The surface that this nanobody (VHH) covers on the DUF3343 domain-containing protein from Intestinibacter is made up of one face of a helix and the adjoining strands and loops. The helix presents an isoleucine among polar and charged side chains, while the strands offer a mostly hydrophobic patch. All structures and outcomes described here are computed, and no experiment supports any statement about binding.

Target sequence: MNEMYIISFNSTHQAIKCDKVFGKNEMDYAVLPTPREITQSCGISIKFSIENIDNVKEIIDENQIEYKGMYKIFKQDGKKQVEEIN

Starting nanobody: EVQLVESGGGLVQPGGSLRLSCAASGYTDSIYLTGWYRQAPGKGREFVAAILRRGTTVYADSVKGRFTISRDNSKNTVYLQMNSLRAEDTAVYYCAAFLDDEKYSDYWGQGTQVTVSS

Residues are numbered sequentially along each chain, so nanobody positions do not follow an antibody numbering scheme. In the starting model, CDR1 residue Y32 lies against target I16 and hydrogen-bonds to target D19, while its neighbor L33 touches target I16 and I44. From CDR2, R54 forms a salt bridge with target D19 and V58 meets the target stretch from V31 to P33. CDR3 follows the helix, with F98 against target T12 and I16, D100 paired with target K20, and Y104 beside target H13 and K17. The framework adds F47, over target G43 and I44, and D61, paired with target K80.

Every substitution is in the nanobody. Each mutant is built from and compared with the template, meaning the best design up to that point.

F98R is predicted to be deleterious. In the template, this CDR3 phenylalanine rests against target T12 and I16, whereas the arginine mutant cannot be placed on the target with confidence. A flexible, charged side chain is probably a poor replacement for a ring that covers nonpolar surface.

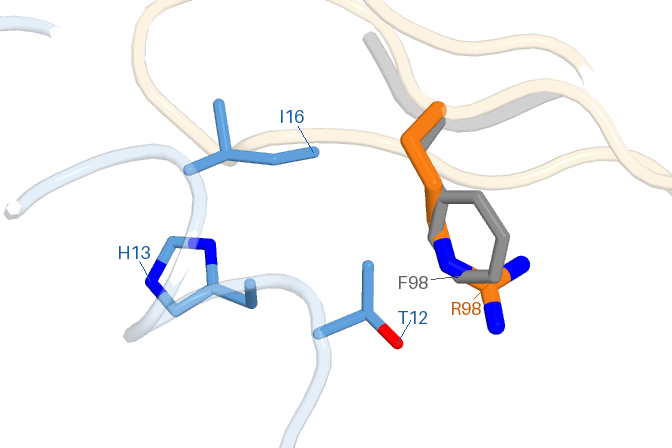
Close-up of F98R beside target T12, H13 and I16, with the old side chain in gray, the new one in orange and target residues in blue. Dashes in these pictures mark polar contacts in a single prediction; some don't hold up in repeat predictions, and the text doesn't count them.

D100Y outperforms the template in silico. The CDR3 aspartate's salt bridge with target K20 gives way to a tyrosine lying across target I16, K17 and K20, and nanobody F98 gains contact with target H13. Lysines have long hydrocarbon stems, and covering these along with the isoleucine appears to be worth more than an exposed ion pair. Y100 is carried forward.

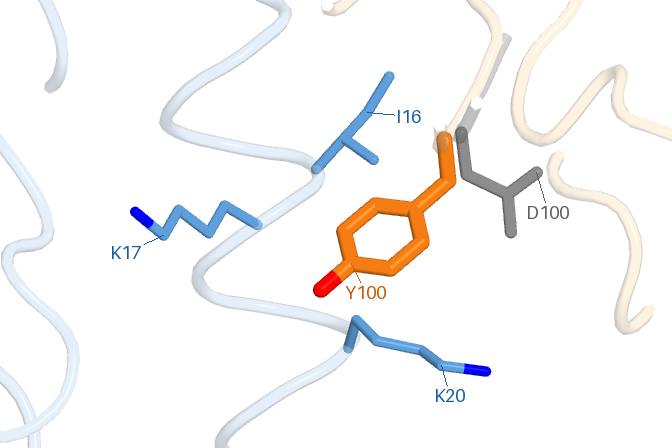
D100Y shown with target I16, K17 and K20.

V58L, in CDR2, is predicted to be deleterious. In the current template the valine sits against target P33, while the longer leucine reaches target V31, L32 and I44 instead. The new contacts look chemically suitable and do not explain the result. The template keeps V58.

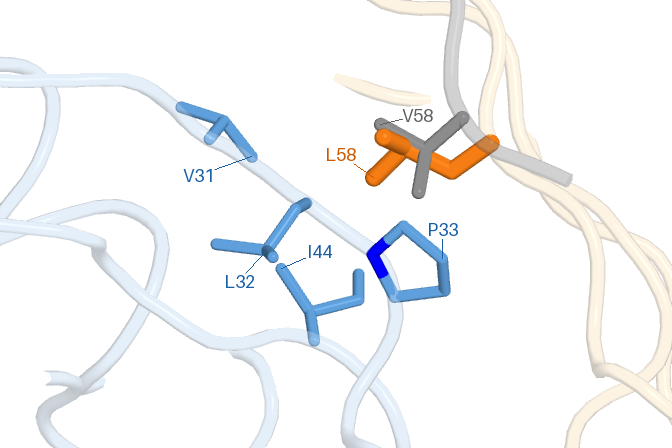
Position 58 with the V58L substitution, next to target V31, L32, P33 and I44.

With D106T, the mutant underperforms in silico by a wide margin. The aspartate, near the end of CDR3, lies against target H13, and with threonine in its place no reliable complex emerges. The substitution both removes a charge and adds a branch close to the backbone, and this mutant cannot separate the two effects.

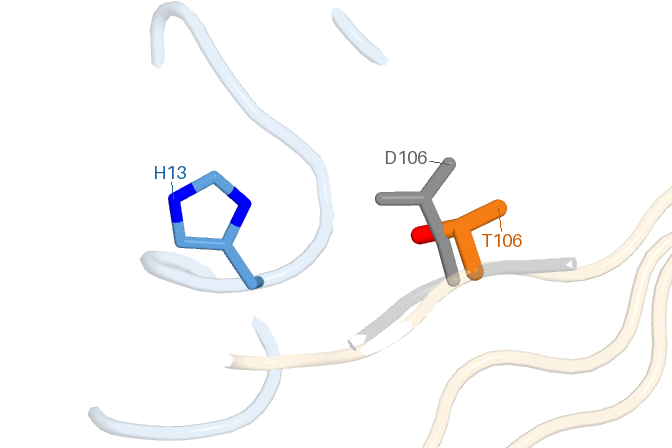
D106T and the nearby target residue H13.

K103N is predicted to be strongly deleterious. This CDR3 lysine has no persistent contact with the target, yet the asparagine mutant lacks a dependable binding mode. Direct contacts offer no explanation, although an effect on the shape of the loop is possible.

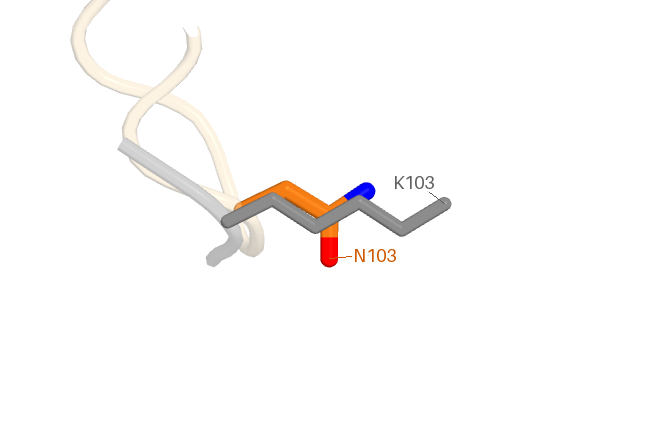
The K103N mutant laid onto the template's pose, with no target residue close enough to draw.

Y32W underperforms in silico. The CDR1 tyrosine lies against target I16, D19 and K20 and hydrogen-bonds to D19. Tryptophan retains a hydrogen bond to D19 and the contacts with I16 and K20, but no longer fits closely against the aspartate. The bulkier ring seems to match this stretch of helix less well, even though it can still donate a hydrogen bond.

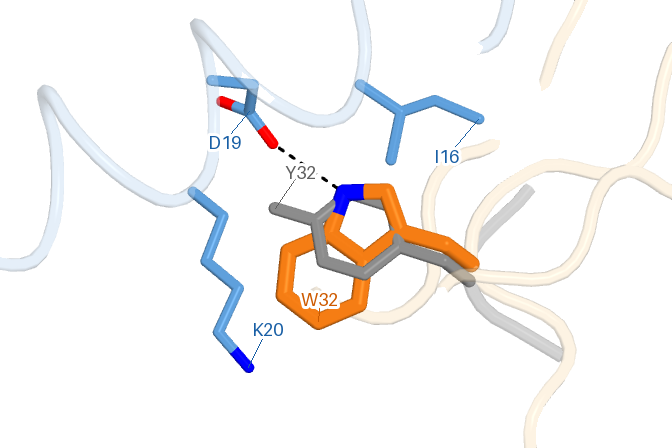
Y32W alongside target I16, D19 and K20.

The Y100I substitution is predicted to be highly deleterious. Isoleucine still touches target I16 and K20 but does not reach K17. Elsewhere, nanobody F98 loses target I16, and nanobody Y32 gains a hydrogen bond to the backbone of target K20. Hydrophobicity alone is evidently not enough at position 100, where a broad, flat ring probably spans the helix better and supports the placement of F98.

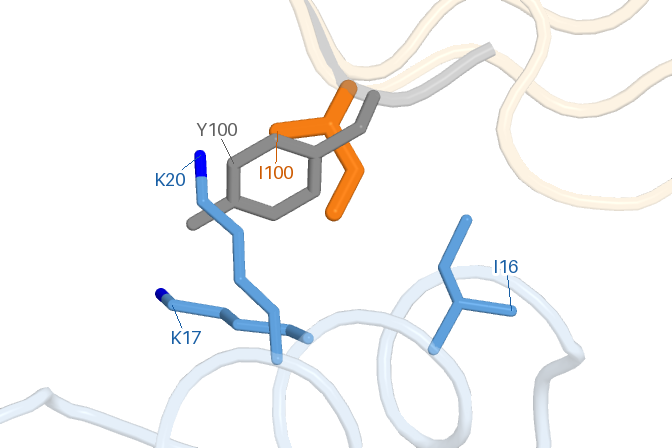
Y100I with target I16, K17 and K20 drawn.

The double mutant V58L/Y104E outperforms the template in silico. L58 again trades target P33 for V31, L32 and I44. In CDR3, E104 preserves the tyrosine's contact with target H13 and its backbone hydrogen bond to that residue, and adds a hydrogen bond to target Q14. Nanobody D106 no longer lies as closely against H13. Because V58L alone underperforms on the same template, the comparison points to Y104E, plausibly through a carboxylate that suits this polar end of the helix. Y104E is not tested alone, so whether leucine helps in its company is unknown. Both substitutions enter the template.

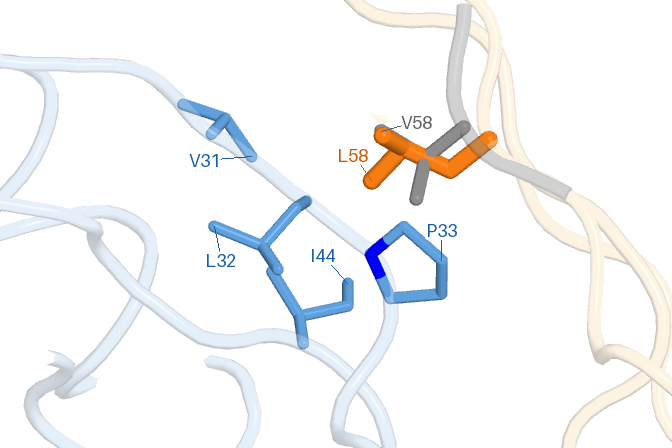
The V58L substitution of the double mutant, with target V31, L32, P33 and I44.

R54Y is predicted to be deleterious. The CDR2 arginine forms a salt bridge with target D19, which tyrosine replaces with a neutral hydrogen bond and close contact. Nanobody Y32 also loses target K20, while nanobody D106 regains its fit against target H13. The result suggests that D19 is better served by a positively charged partner at this position.

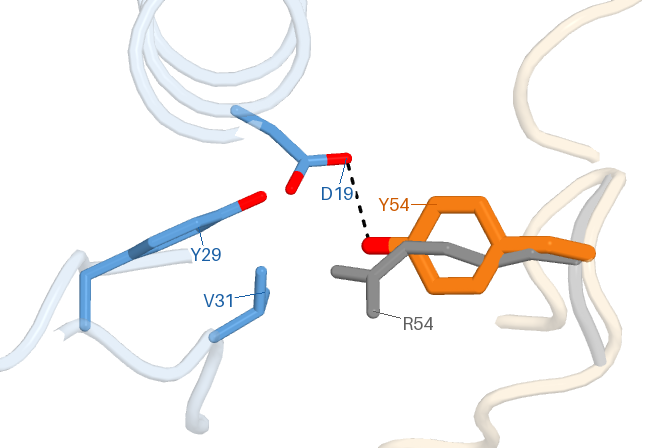
R54Y among target D19, Y29 and V31.

For D106S, the prediction is neutral. In this template the aspartate hydrogen-bonds to target H13. Serine only grazes the histidine, but the neighboring nanobody residue S105 gains a backbone hydrogen bond to it, which may compensate. A negative charge at position 106 therefore seems dispensable here. The poor showing of threonine could reflect its branched shape or the different template it was made on. D106 stays.

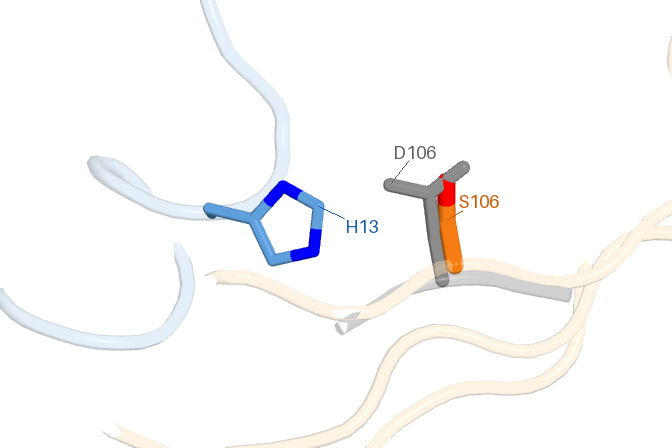
D106S next to target H13.

Y32I/Y59F falls far short of the template in silico. In CDR1, I32 keeps only the contact with target I16, giving up those with D19 and K20 and the hydrogen bond to D19. In CDR2, F59 brushes target P33 just as the tyrosine does, and nanobody S105 gains a backbone hydrogen bond to target H13. The losses at position 32 are the likelier cause, but neither substitution is tested separately.

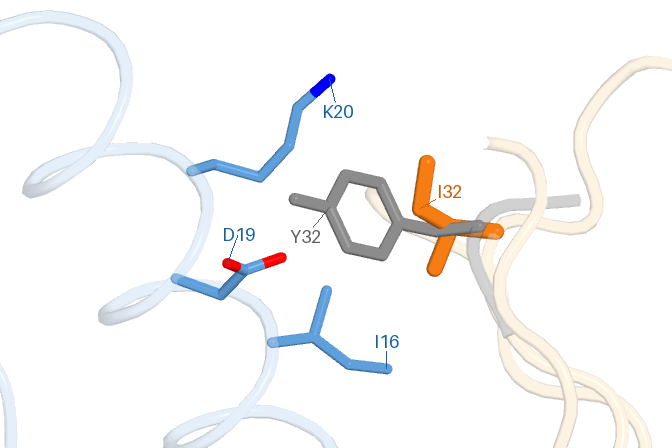
The Y32I substitution of the double mutant, with target I16, D19 and K20.

L99P is predicted to be severely deleterious. Leucine and proline alike make only glancing contact with target H13, but the surrounding CDR3 residues shift: F98 and E104 lose their close fit to target H13, and Y100 loses target K17. Framework residue Y37 gains a hydrogen bond to target T12. Proline restricts the backbone and lacks an amide hydrogen, so it probably distorts the segment that presents the aromatic rings on either side.

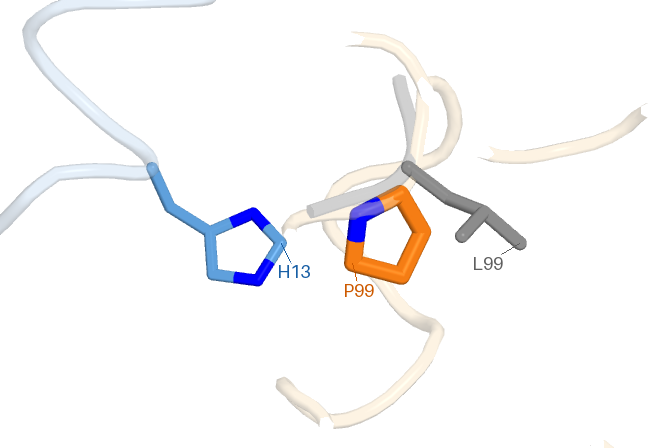
L99P shown near target H13.

In silico, L52N greatly underperforms. The CDR2 leucine makes only light contact with target D19 and V31, yet the asparagine mutant has no well-defined position on the target. Such slight contacts hardly account for the size of the effect. Leucine may shield the edge of the interface or help organize CDR2 in a way that a polar side chain cannot.

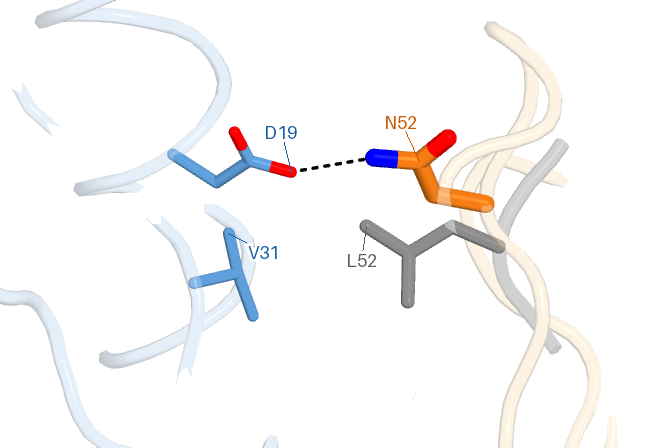
L52N with target D19 and V31.

L58N is predicted to be strongly deleterious. The leucine nestles against target V31, L32 and I44, and replacing it leaves the modelled complex uncertain. Asparagine is roughly similar in size, so polarity is the likely problem: its amide would have to shed water against a patch whose side chains offer no hydrogen bonds in return.

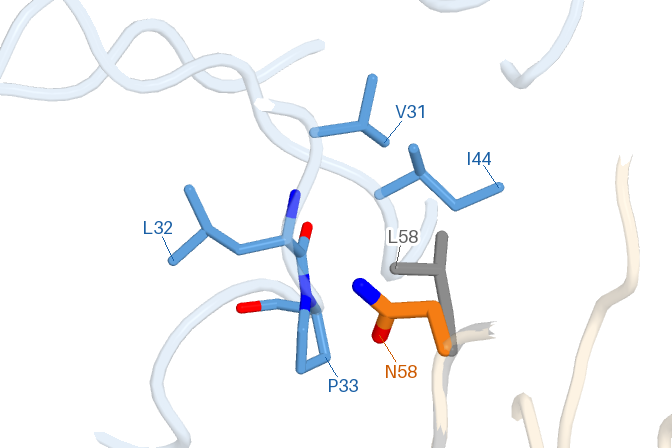
The L58N mutant laid onto the template's pose, beside target V31, L32, P33 and I44.

Y59P is predicted to be beneficial. Neither tyrosine nor proline at this CDR2 position does more than skim target P33. The visible change is next door, where nanobody L58 adds P33 to its contacts with target V31, L32 and I44. Proline may hold the backbone in a shape that seats the leucine more fully on the hydrophobic patch. P59 joins the template.

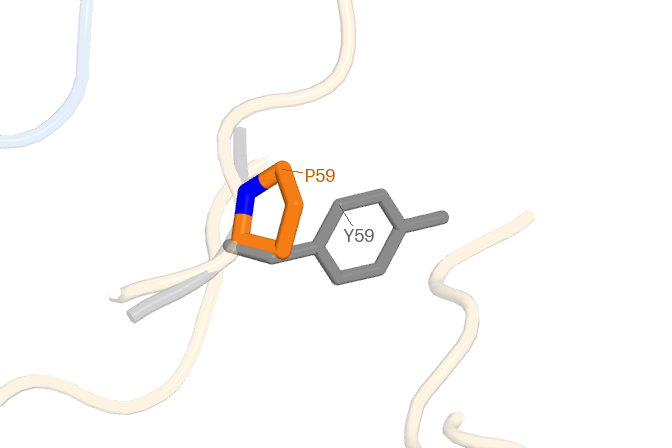
Close-up of Y59P, with no target residue near enough to be drawn.

The F98L mutant underperforms heavily in silico. Phenylalanine now bridges target T12, H13 and I16, whereas leucine touches T12 and H13 but misses I16. Nanobody L33 also loses target T12, and nanobody D106 loses its hydrogen bond to target H13. Leucine is hydrophobic but appears too small to fill this space and keep the neighboring residues engaged.

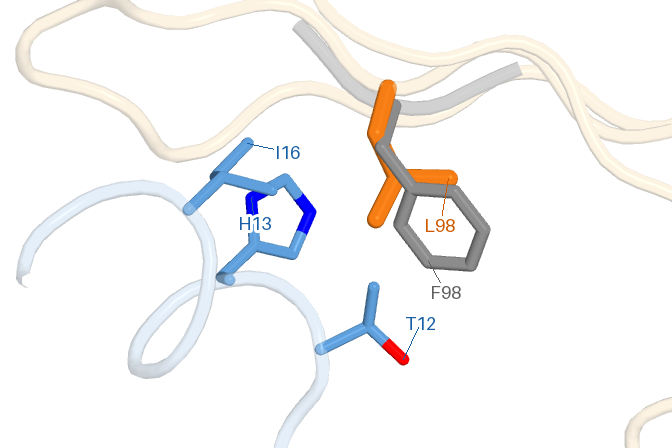
F98L against target T12, H13 and I16.

A strongly deleterious effect is predicted for L52E. The leucine's light contacts with target D19 and V31 disappear, the glutamate finds no lasting partner, and nanobody L33 loses target T12. Repulsion from D19 may contribute. However, uncharged asparagine also fares very badly, so loss of a nonpolar side chain is the simpler explanation for both mutants.

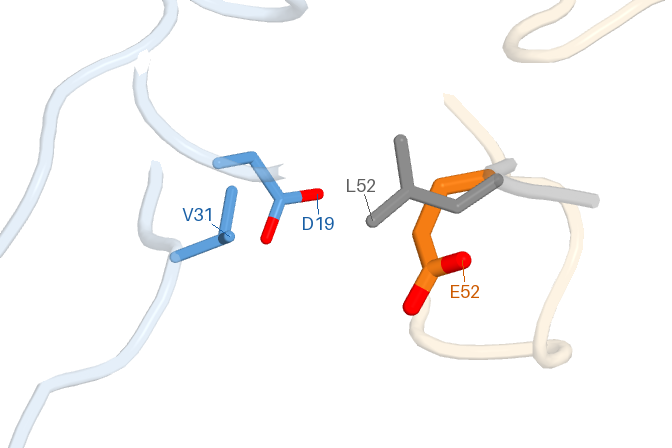
L52E shown with target D19 and V31.

F98W is predicted to be deleterious. Tryptophan reaches the same target residues as phenylalanine, namely T12, H13 and I16, but nanobody Y100 loses target I16 and K17, and nanobody L33 loses target T12. The larger ring seems to keep its own contacts by crowding its neighbors. Together with the arginine and leucine mutants, this suggests a site closely matched to phenylalanine.

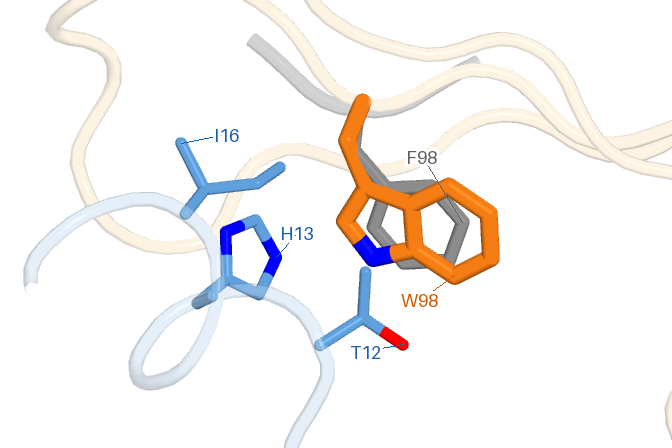
F98W beside target T12, H13 and I16.

A50V underperforms the template in silico. At this CDR2 position, alanine and valine both lie at the fringe of target I44, but with valine present nanobody L33 loses its contact with I44. The extra methyl groups add little interface of their own and may obstruct the approach of the CDR1 leucine.

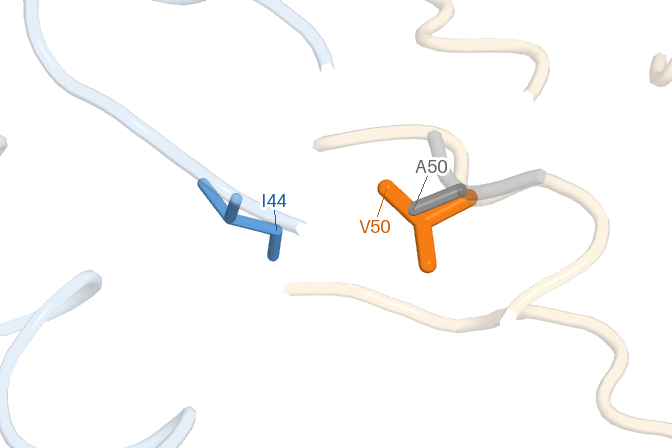
A50V next to target I44.

The best design overall is V58L/Y59P/D100Y/Y104E. It outperforms the starting nanobody in silico by a large margin, and its interface is predicted with confidence.

Final nanobody: EVQLVESGGGLVQPGGSLRLSCAASGYTDSIYLTGWYRQAPGKGREFVAAILRRGTTLPADSVKGRFTISRDNSKNTVYLQMNSLRAEDTAVYYCAAFLYDEKESDYWGQGTQVTVSS

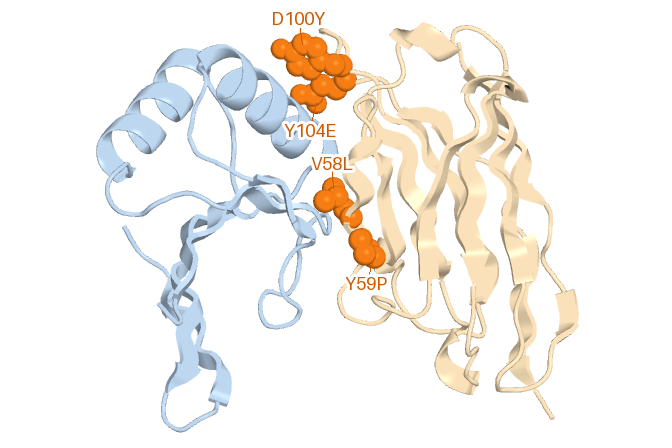
The whole final complex, with the target in pale blue, the nanobody in pale orange and the side chains that differ from the start as orange spheres.

The predictions favor a binder that surrounds target I16 with well-fitted aromatic and nonpolar side chains. Nanobody position 98 is best filled by phenylalanine, spanning target T12, H13 and I16, and position 100 by tyrosine, covering I16 and the lysines K17 and K20. Tyrosine at position 32 combines contact along the helix with a hydrogen bond to target D19, which also favors arginine at position 54 as a charged partner. At the polar end of the helix, glutamate at position 104 suits target H13 and Q14, while position 106 accepts aspartate or serine.

On the strands, the models favor hydrophobic cover. Nanobody L58, accompanied by E104 and followed by P59, covers target V31, L32, P33 and I44. L33 links the helix to target I44 and F47 lies over target G43 and I44, although neither nanobody position is varied here.

The predictions argue against polar side chains at nanobody positions 52 and 58, extra bulk at 32, 50 and 98, aliphatic replacements for the rings at 98 and 100, arginine at 98, proline at 99 and threonine at 106. They also favor keeping L52, L99 and K103, which have little direct contact with the target but whose tested substitutions all carry a large predicted cost.